# Interface replacements in an antibody Fv designed against a Rieske protein

Target, a Rieske domain-containing protein from Pseudomonadota: MSFERGIVLAQLDALQDPGALVVVPHPDEPFASILLTRKGDRIAAFRNKCPHAGYPLQRSDGRVMVQEGRYIVCAAHGASFGIEDGRCAGGPCNNGDALERIAIVVRDGVVRVA

Starting Fv: VH: QVQLQESGPGLVKPSETLSLTCTVSGGSISNSKFYWGWIRQPPGKGLEWIGSIYYSGSANYNPSLKSRVTISVDTSKNQFSLKMNSMTAADTAVYYCAREPKVKGWFGRGPPERYVAYWGQGTLVTVSS VL: QSALTQPPSVSGAPGQRVAISCTGSSANIGAGNEVHWYQQLPRTAPKLLIYGNGLLISGVPDRFSGSQSGTSASLVITGLQPEDEADYFCQSWDDSLNIIVFGTGTKVTVL

A model of the two together, with the target as the first chain:
Amino acid sequence: MSFERGIVLAQLDALQDPGALVVVPHPDEPFASILLTRKGDRIAAFRNKCPHAGYPLQRSDGRVMVQEGRYIVCAAHGASFGIEDGRCAGGPCNNGDALERIAIVVRDGVVRVA
Amino acid sequence: QVQLQESGPGLVKPSETLSLTCTVSGGSISNSKFYWGWIRQPPGKGLEWIGSIYYSGSANYNPSLKSRVTISVDTSKNQFSLKMNSMTAADTAVYYCAREPKVKGWFGRGPPERYVAYWGQGTLVTVSS
Amino acid sequence: QSALTQPPSVSGAPGQRVAISCTGSSANIGAGNEVHWYQQLPRTAPKLLIYGNGLLISGVPDRFSGSQSGTSASLVITGLQPEDEADYFCQSWDDSLNIIVFGTGTKVTVL
């Protein structure tokens, strides 16, 4: 599922640093969600779908595990991905696996789909 | 994006029938993913689900209101409507139309979840002599 | 006549944590049906805040969280802000009545 350009994903100052947040851009499609990450001034967005088995990355409380301020850890099987680049860093993901990047723009303190 | 807009009279006399219409824009009412609902809120009070309708015409109603409520759909106008008979002062409320997706649980398992994804702005209906 | 039970009000100072309980029955929350949360700002329509216990609608800050256990659910707001002052409603599906059931609503006041 593609996301429409301009959709507001978050206010920048509402993102923890370092941190990760799953948001639902379309209320009709709760399982078509976006994973936002922040480390300093570097903001990234990925499709919330683990490449190993297609599971969403968040825990049952909606929270995303960030380990050592450096890795996003998938709640299903523990696959880890770099917080900035989304590339597999360990666990049951294969070398070369990555989270699917979603293009974003940050302007006037607002993170939007590009 | 989808927008829902209620229309109808703001004042209804006791014992008369309320008739409201919801116009859907930015999306089609003829969609198998959605139910189209009515919800009301008396001033300063909580929310009460009235019922909803599928575009085929199949409706489901709150048992507490079922005897005096009819929800209908007009796919050619992209609209759905509420009729509520025998209005009393207790029926004074803001009335909202709603889009209710059918969503299966994680990985397509479990019964479909029902919730309200989009609300209209609401219209106040006062029942007064 | 069925409604999920919520406290009528909760309050906190800016920066504090507040929690809103939502208590149902074996026919709704206790059947494993998801609990959704709506925020209603003054003089506006309700708006979906959380789908299920944990999925935030985009634009909602991560100081909002939801959880569910047994026949109950909870909405937690950490780092309370003045703009969080609103009414909050939980909602589930009731299997026995075959209806959408809302909670009684909770007014959050920021002191």

The site centred on a target loop, Pro27 to Phe31, where acidic Asp28 and Glu29 lay between nonpolar rings. VH covered this loop and reached target Tyr55 and Pro56, while VL also ran along the target strands containing Leu9 and Val24.

Binder residues carry a VH or VL label, and unlabelled residues belong to the target. Numbering is sequential along each chain. No binder was made or assayed; all structures and outcomes were computed.

## Candidate 1

After VL Ser58Ala, the binder was predicted to bind more tightly. This CDR-L2 position gave up a hydrogen bond to the target Val8 backbone, but still rested against Leu9 and Val23 and kept its backbone bond with Val24. A methyl group probably suited these aliphatic neighbours better than a hydroxyl. This became the running best.

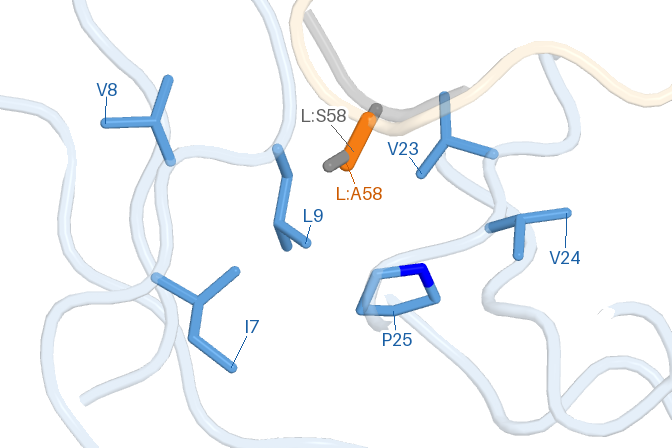
VL Ser58Ala, with the old side chain in gray, the new in orange, and target residues including Val8, Leu9 and Val23 in blue. Throughout, dashed lines are the polar contacts of just the one model drawn; the text follows the consensus of the predictions, so the two can differ.

## Candidate 2

For the VH Arg99Ser + Phe107Tyr + Ala117Leu variant, predicted binding deteriorated sharply. In CDR-H3, the arginine had formed a salt bridge with target Asp28, the phenylalanine had touched Tyr55, and the alanine had fitted against Pro27 and Asp28. The variant could not be placed reliably, so lost charge pairing and crowding by leucine remained only possible causes.

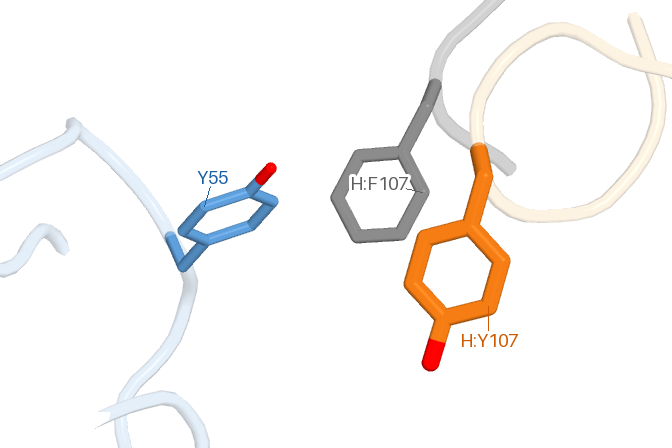
VH Phe107Tyr beside target Tyr55, with the variant overlaid on the earlier pose.

## Candidate 3

Computationally, the binder carrying VH Lys33Arg + Phe34Ser + Pro101Val + Tyr115Leu bound far less favorably than the running best. The lysine had paired with target Glu29, the phenylalanine and proline had leaned on Asp28, and the tyrosine had hydrogen-bonded to the Pro27 backbone. No dependable complex emerged, perhaps because so much of the grip on one loop changed at once.

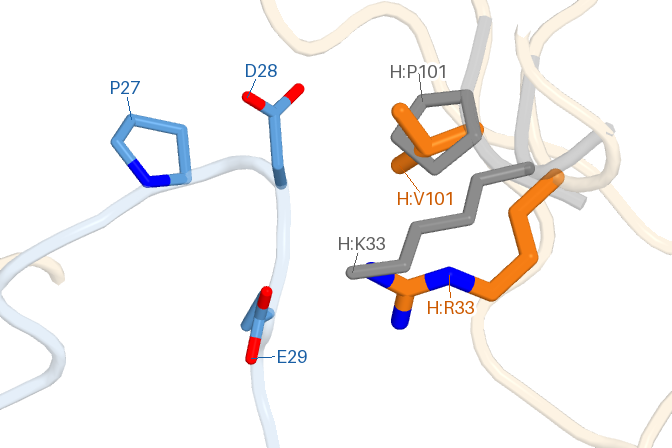
VH Lys33Arg + Pro101Val overlaid on the earlier pose, near target Pro27, Asp28 and Glu29.

## Candidate 4

With VL Tyr51Ala, affinity was expected to fall. The framework tyrosine had covered target Pro30 and Phe31, whereas alanine only grazed Pro30. Nearby VL Leu55 exchanged contact with Phe31 for Val24 and Gln58. Alanine was probably too small to fill the space beside the target's rings.

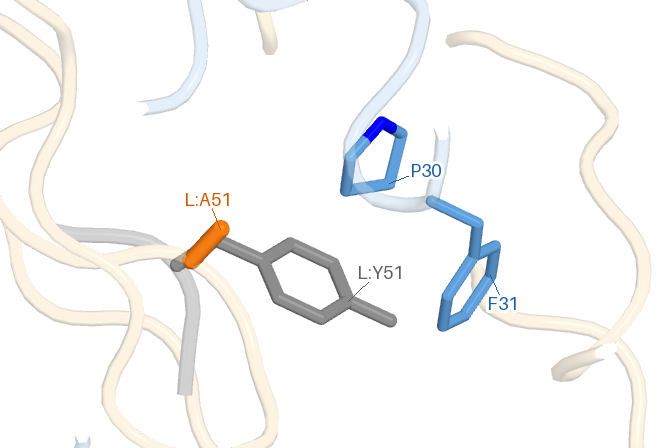
VL Tyr51Ala next to target Pro30 and Phe31.

## Candidate 5

Per the model, VH Lys33Arg + Tyr54Asp + Trp106Met + VL Glu34Leu probably boosted affinity. VH Arg33 in CDR-H1 preserved the salt bridge to target Glu29, and flexible VH Met106 in CDR-H3 met Phe31 and Pro56 as tryptophan had. The other two positions made no lasting target contact before or after, and VL Leu55 gained contact with Gln58. These small differences did not explain the gain. All four replacements were carried forward.

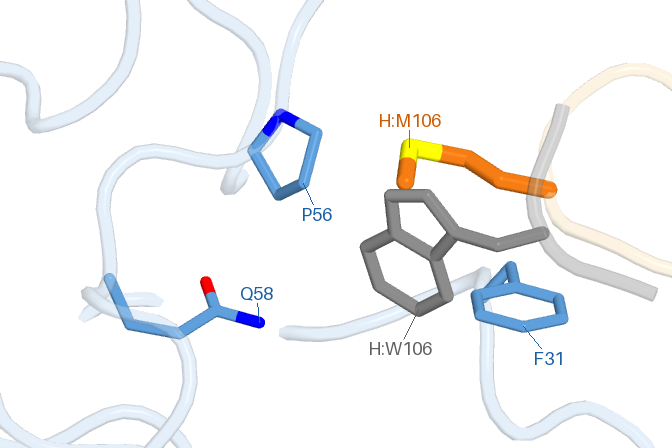
VH Trp106Met with target Phe31, Pro56 and Gln58.

## Candidate 6

After VH Asn31Asp + Arg33Lys + Met106Phe + VL Ala58Ser, modelled binding was looser. VH Lys33 did not hold the bridge to target Glu29, possibly because of the new negative charge at nearby VH Asp31, which itself stayed off the target. VH Phe106 kept methionine's contacts. VL Ser58 regained its bond to Val8, but serine had already been less favored there on its own.

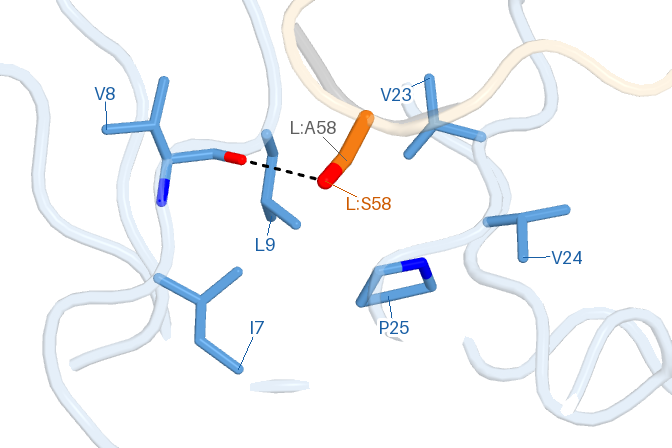
VL Ala58Ser near target Val8, Leu9, Val23 and Val24.

## Candidate 7

For VH Gly105Val + Tyr118Phe + VL Tyr51Trp + Ile57Ser, predicted binding worsened greatly. Previously, VH Gly105 had skimmed target Phe31, VH Tyr118 had lain against Pro27 and Asp28, VL Tyr51 against Pro30, and VL Ile57 against Val24 and Pro27. Added bulk or the loss of isoleucine's nonpolar surface may have mattered, but no trustworthy structure was obtained.

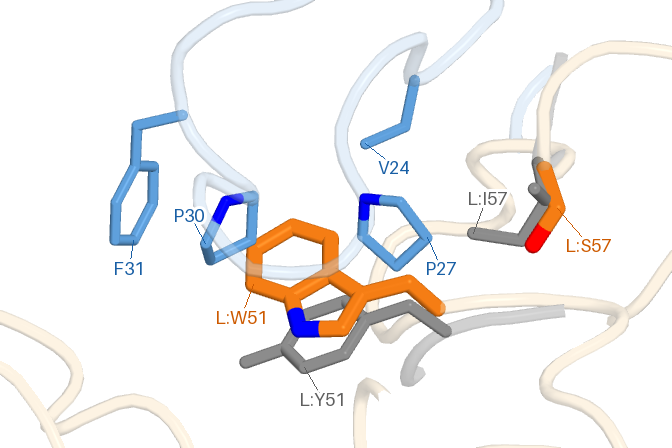
VL Tyr51Trp + Ile57Ser with target Val24, Pro27, Pro30 and Phe31.

## Candidate 8

Computationally, VH Tyr118Val + VL Tyr51Phe + Leu56Gly bound much less well than the running best. VH Val118 lost tyrosine's hold on target Pro27 and Asp28, although VL Phe51 reached Phe31 as well as Pro30, and VL Gly56 kept the backbone bond with Val24. Other contacts shifted, with VH Ala117 leaving Asp28 and VL Ala58 leaving Val23. Valine was plausibly too short, and glycine may have loosened CDR-L2.

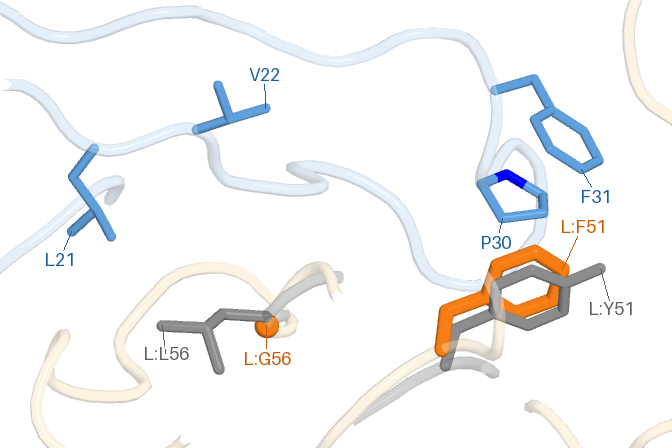
VL Leu56Gly + Tyr51Phe with target Leu21, Val22, Pro30 and Phe31.

## Candidate 9

With VH Pro112Tyr + VL Tyr51Ile + Asn53Asp, affinity was expected to rise. In CDR-H3, VH Tyr112 settled on target Pro30 and Phe31, where proline had made no stable contact. VL Ile51 only brushed the target, perhaps leaving room for that ring, and VL Asp53 gained a backbone-to-backbone bond with Gly62. VH Phe107 and VH Arg109 also reached Phe31, and VH Phe107 took over Pro56 from VH Met106. All three replacements entered the running best.

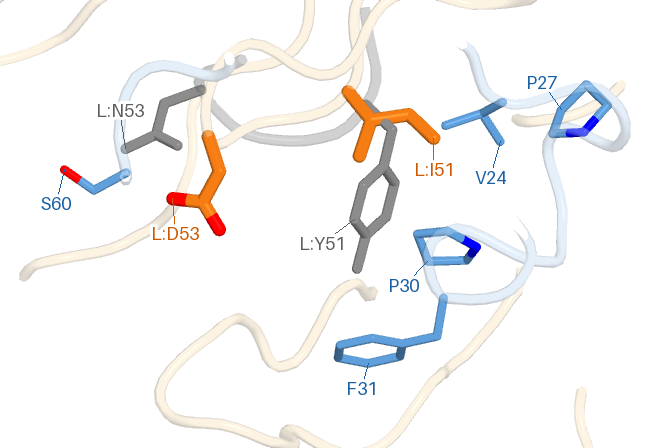
VL Asn53Asp + Tyr51Ile near target Pro27, Pro30, Phe31 and Ser60.

## Candidate 10

Per the model, VH Tyr115Phe + Tyr118Thr + VL Asp53Glu + Gly54Lys probably lowered affinity steeply. VH Phe115 lacked a hydroxyl to offer the target Pro27 backbone, and VH Thr118 lacked the ring that had covered Pro27 and Asp28. The VL replacements put longer side chains where CDR-L2 had approached Asp61 and Gly62. The resulting pose was too uncertain to suggest a single cause.

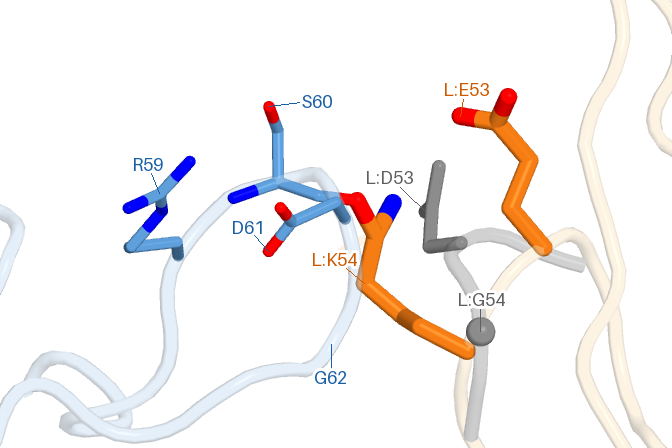
VL Gly54Lys + Asp53Glu beside target Arg59, Ser60, Asp61 and Gly62.

## Candidate 11

After VH Tyr112Asn, the binder was predicted to bind far more loosely. Small, polar asparagine lost contact with target Pro30 and Phe31, and VH Phe107 came away from Gly54, Tyr55 and Pro56. This single replacement suggested that the tyrosine both covered a nonpolar patch and steadied the rest of CDR-H3.

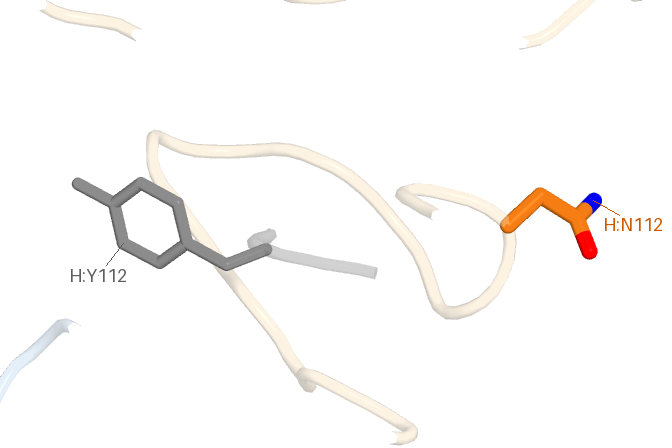
VH Tyr112Asn, with the old binder overlaid on the new pose and no target residue drawn.

## Candidate 12

For VH Tyr115Met + Tyr118Lys + VL Ala58Leu, computed binding deteriorated severely. Both tyrosines had engaged target Pro27, and the alanine had nestled among Leu9, Val23 and Pro25. Losing the rings or overfilling that recess could have been responsible, though the model found no convincing arrangement of the complex.

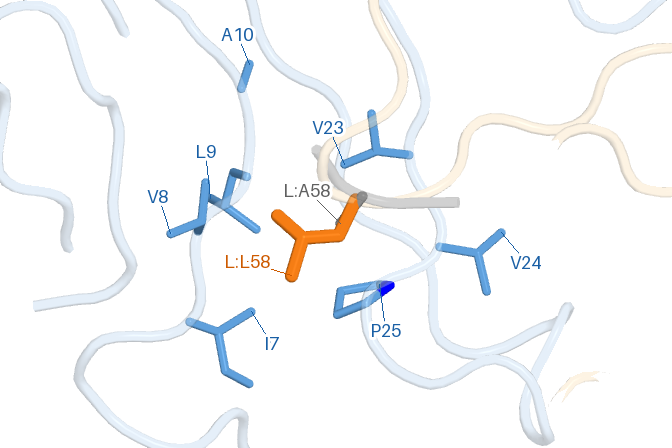
VL Ala58Leu overlaid on the earlier pose, among target Leu9, Val23, Val24 and Pro25.

## Candidate 13

Computationally, VH Met106Tyr + VL Asp53Asn + Ala58Ser compared very unfavorably with the running best. The replaced residues' contacts did not show why: VH Tyr106 added target Pro56 to Phe31, VL Asn53 still bonded to Gly62, and VL Ser58 bonded to Val8 again. The cost may have been partly indirect, since VH Phe107 lost Gly54 and VH Arg109 lost Phe31 and Pro56.

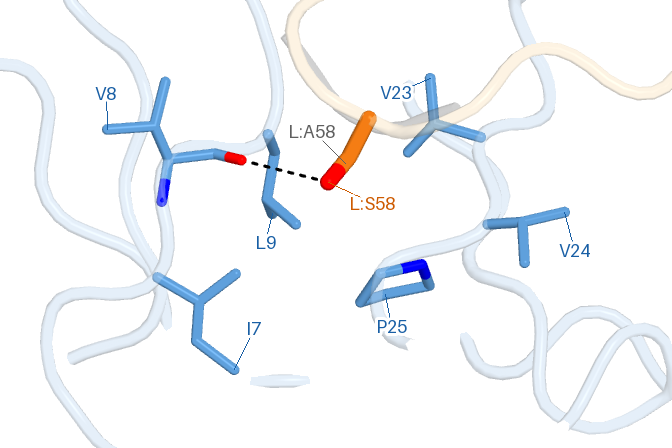
VL Ala58Ser alongside target Val8, Leu9, Val23 and Pro25.

## Candidate 14

With VH Tyr112Arg, affinity was expected to drop sharply. Arginine did not hold target Pro30 or Phe31, while VH Phe107 lost Gly54 and Tyr55, and VH Arg109 lost Phe31. Together with the asparagine result, this implied that the patch favored a flat, largely nonpolar ring over polar side chains, short or long.

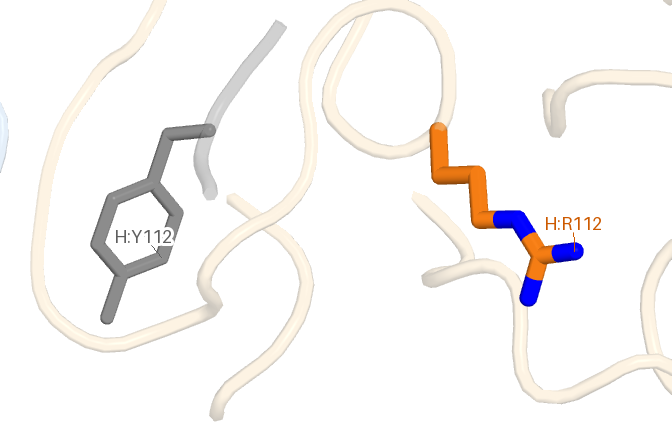
VH Tyr112Arg, with the old binder superposed on the new pose and no target residue drawn.

## Candidate 15

Per the model, VH Phe107Tyr + Arg109His + VL Asp53Gln probably reduced affinity greatly. VH Tyr107 retained target Pro56 but lost Phe31, Gly54 and Tyr55. VH Arg109 had stretched across Phe31, Pro56 and Gln58 and hydrogen-bonded to the Gln58 and Arg59 backbone; histidine kept none of this. VL Gln53 preserved the Gly62 bond, which pointed tentatively to CDR-H3.

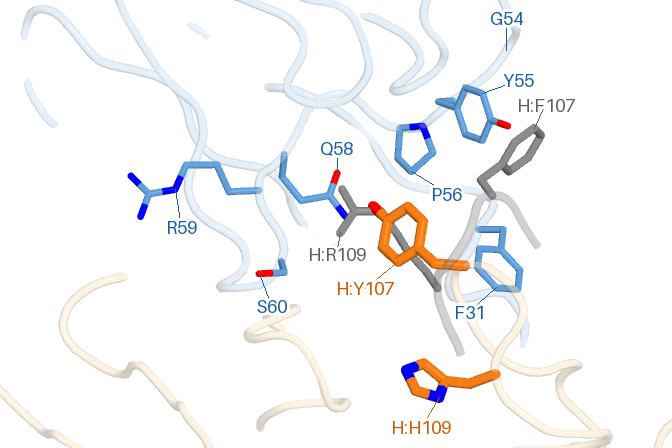
VH Phe107Tyr + Arg109His with target Phe31, Tyr55, Pro56, Gln58 and Arg59.

## Candidate 16

After VH Arg109Thr, modelled binding was much weaker. Threonine made no persistent target contact, VH Phe107 lost Phe31 and Pro56, and VH Tyr112 lost Pro30. New contacts from VH Met106 and VL Ile51 did not compensate. Like histidine, threonine probably lacked arginine's reach, which let a long stem lie on nonpolar surface while the tip donated hydrogen bonds.

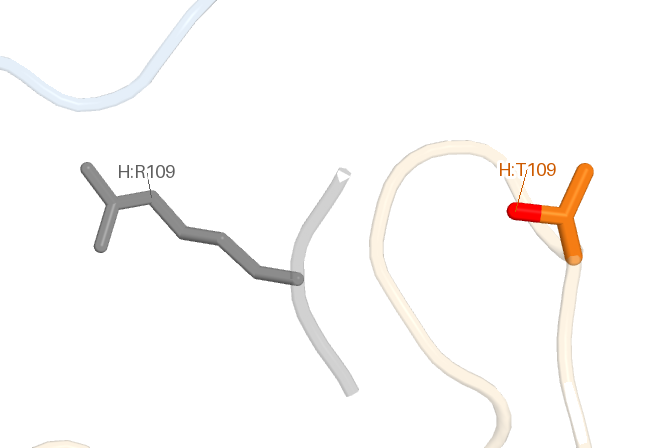
VH Arg109Thr, with the old binder placed on the new pose and no target residue drawn.

## The best design

Candidate 9 was the best overall, with predicted binding far better than at the start. It carried VH Lys33Arg + Tyr54Asp + Trp106Met + Pro112Tyr and VL Glu34Leu + Tyr51Ile + Asn53Asp + Ser58Ala, and its interface was modelled with confidence.

Final Fv: VH: QVQLQESGPGLVKPSETLSLTCTVSGGSISNSRFYWGWIRQPPGKGLEWIGSIDYSGSANYNPSLKSRVTISVDTSKNQFSLKMNSMTAADTAVYYCAREPKVKGMFGRGPYERYVAYWGQGTLVTVSS VL: QSALTQPPSVSGAPGQRVAISCTGSSANIGAGNLVHWYQQLPRTAPKLLIIGDGLLIAGVPDRFSGSQSGTSASLVITGLQPEDEADYFCQSWDDSLNIIVFGTGTKVTVL

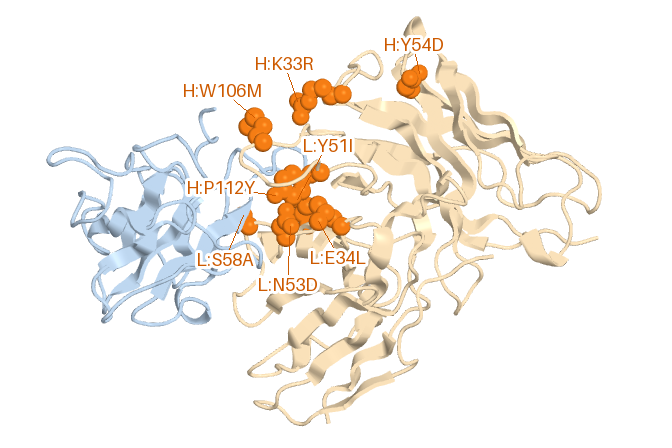
The whole final complex, with the target in pale blue, the binder in pale orange, and side chains that differ from the start as orange spheres.

## What the target wants

The predictions favored a CDR-H3 gathered around target Pro30, Phe31 and Pro56. Single replacements supported tyrosine at VH 112 and arginine at VH 109, and phenylalanine at VH 107 extended the same surface. Along the target strands, they favored a small nonpolar residue at VL 58, amid backbone bonds from VL 56, 58 and 59.

Basic residues at VH 33 and 99 matched target Glu29 and Asp28, and tyrosines at VH 115 and 118 held Pro27, though these positions were only ever changed in groups.

The predictions argued against asparagine or arginine at VH 112, shorter side chains at VH 109, alanine at VL 51, and serine at VL 58 despite its extra hydrogen bond. Every combination that removed VH Arg99, VH Tyr115 or VH Tyr118 was also predicted to bind far worse.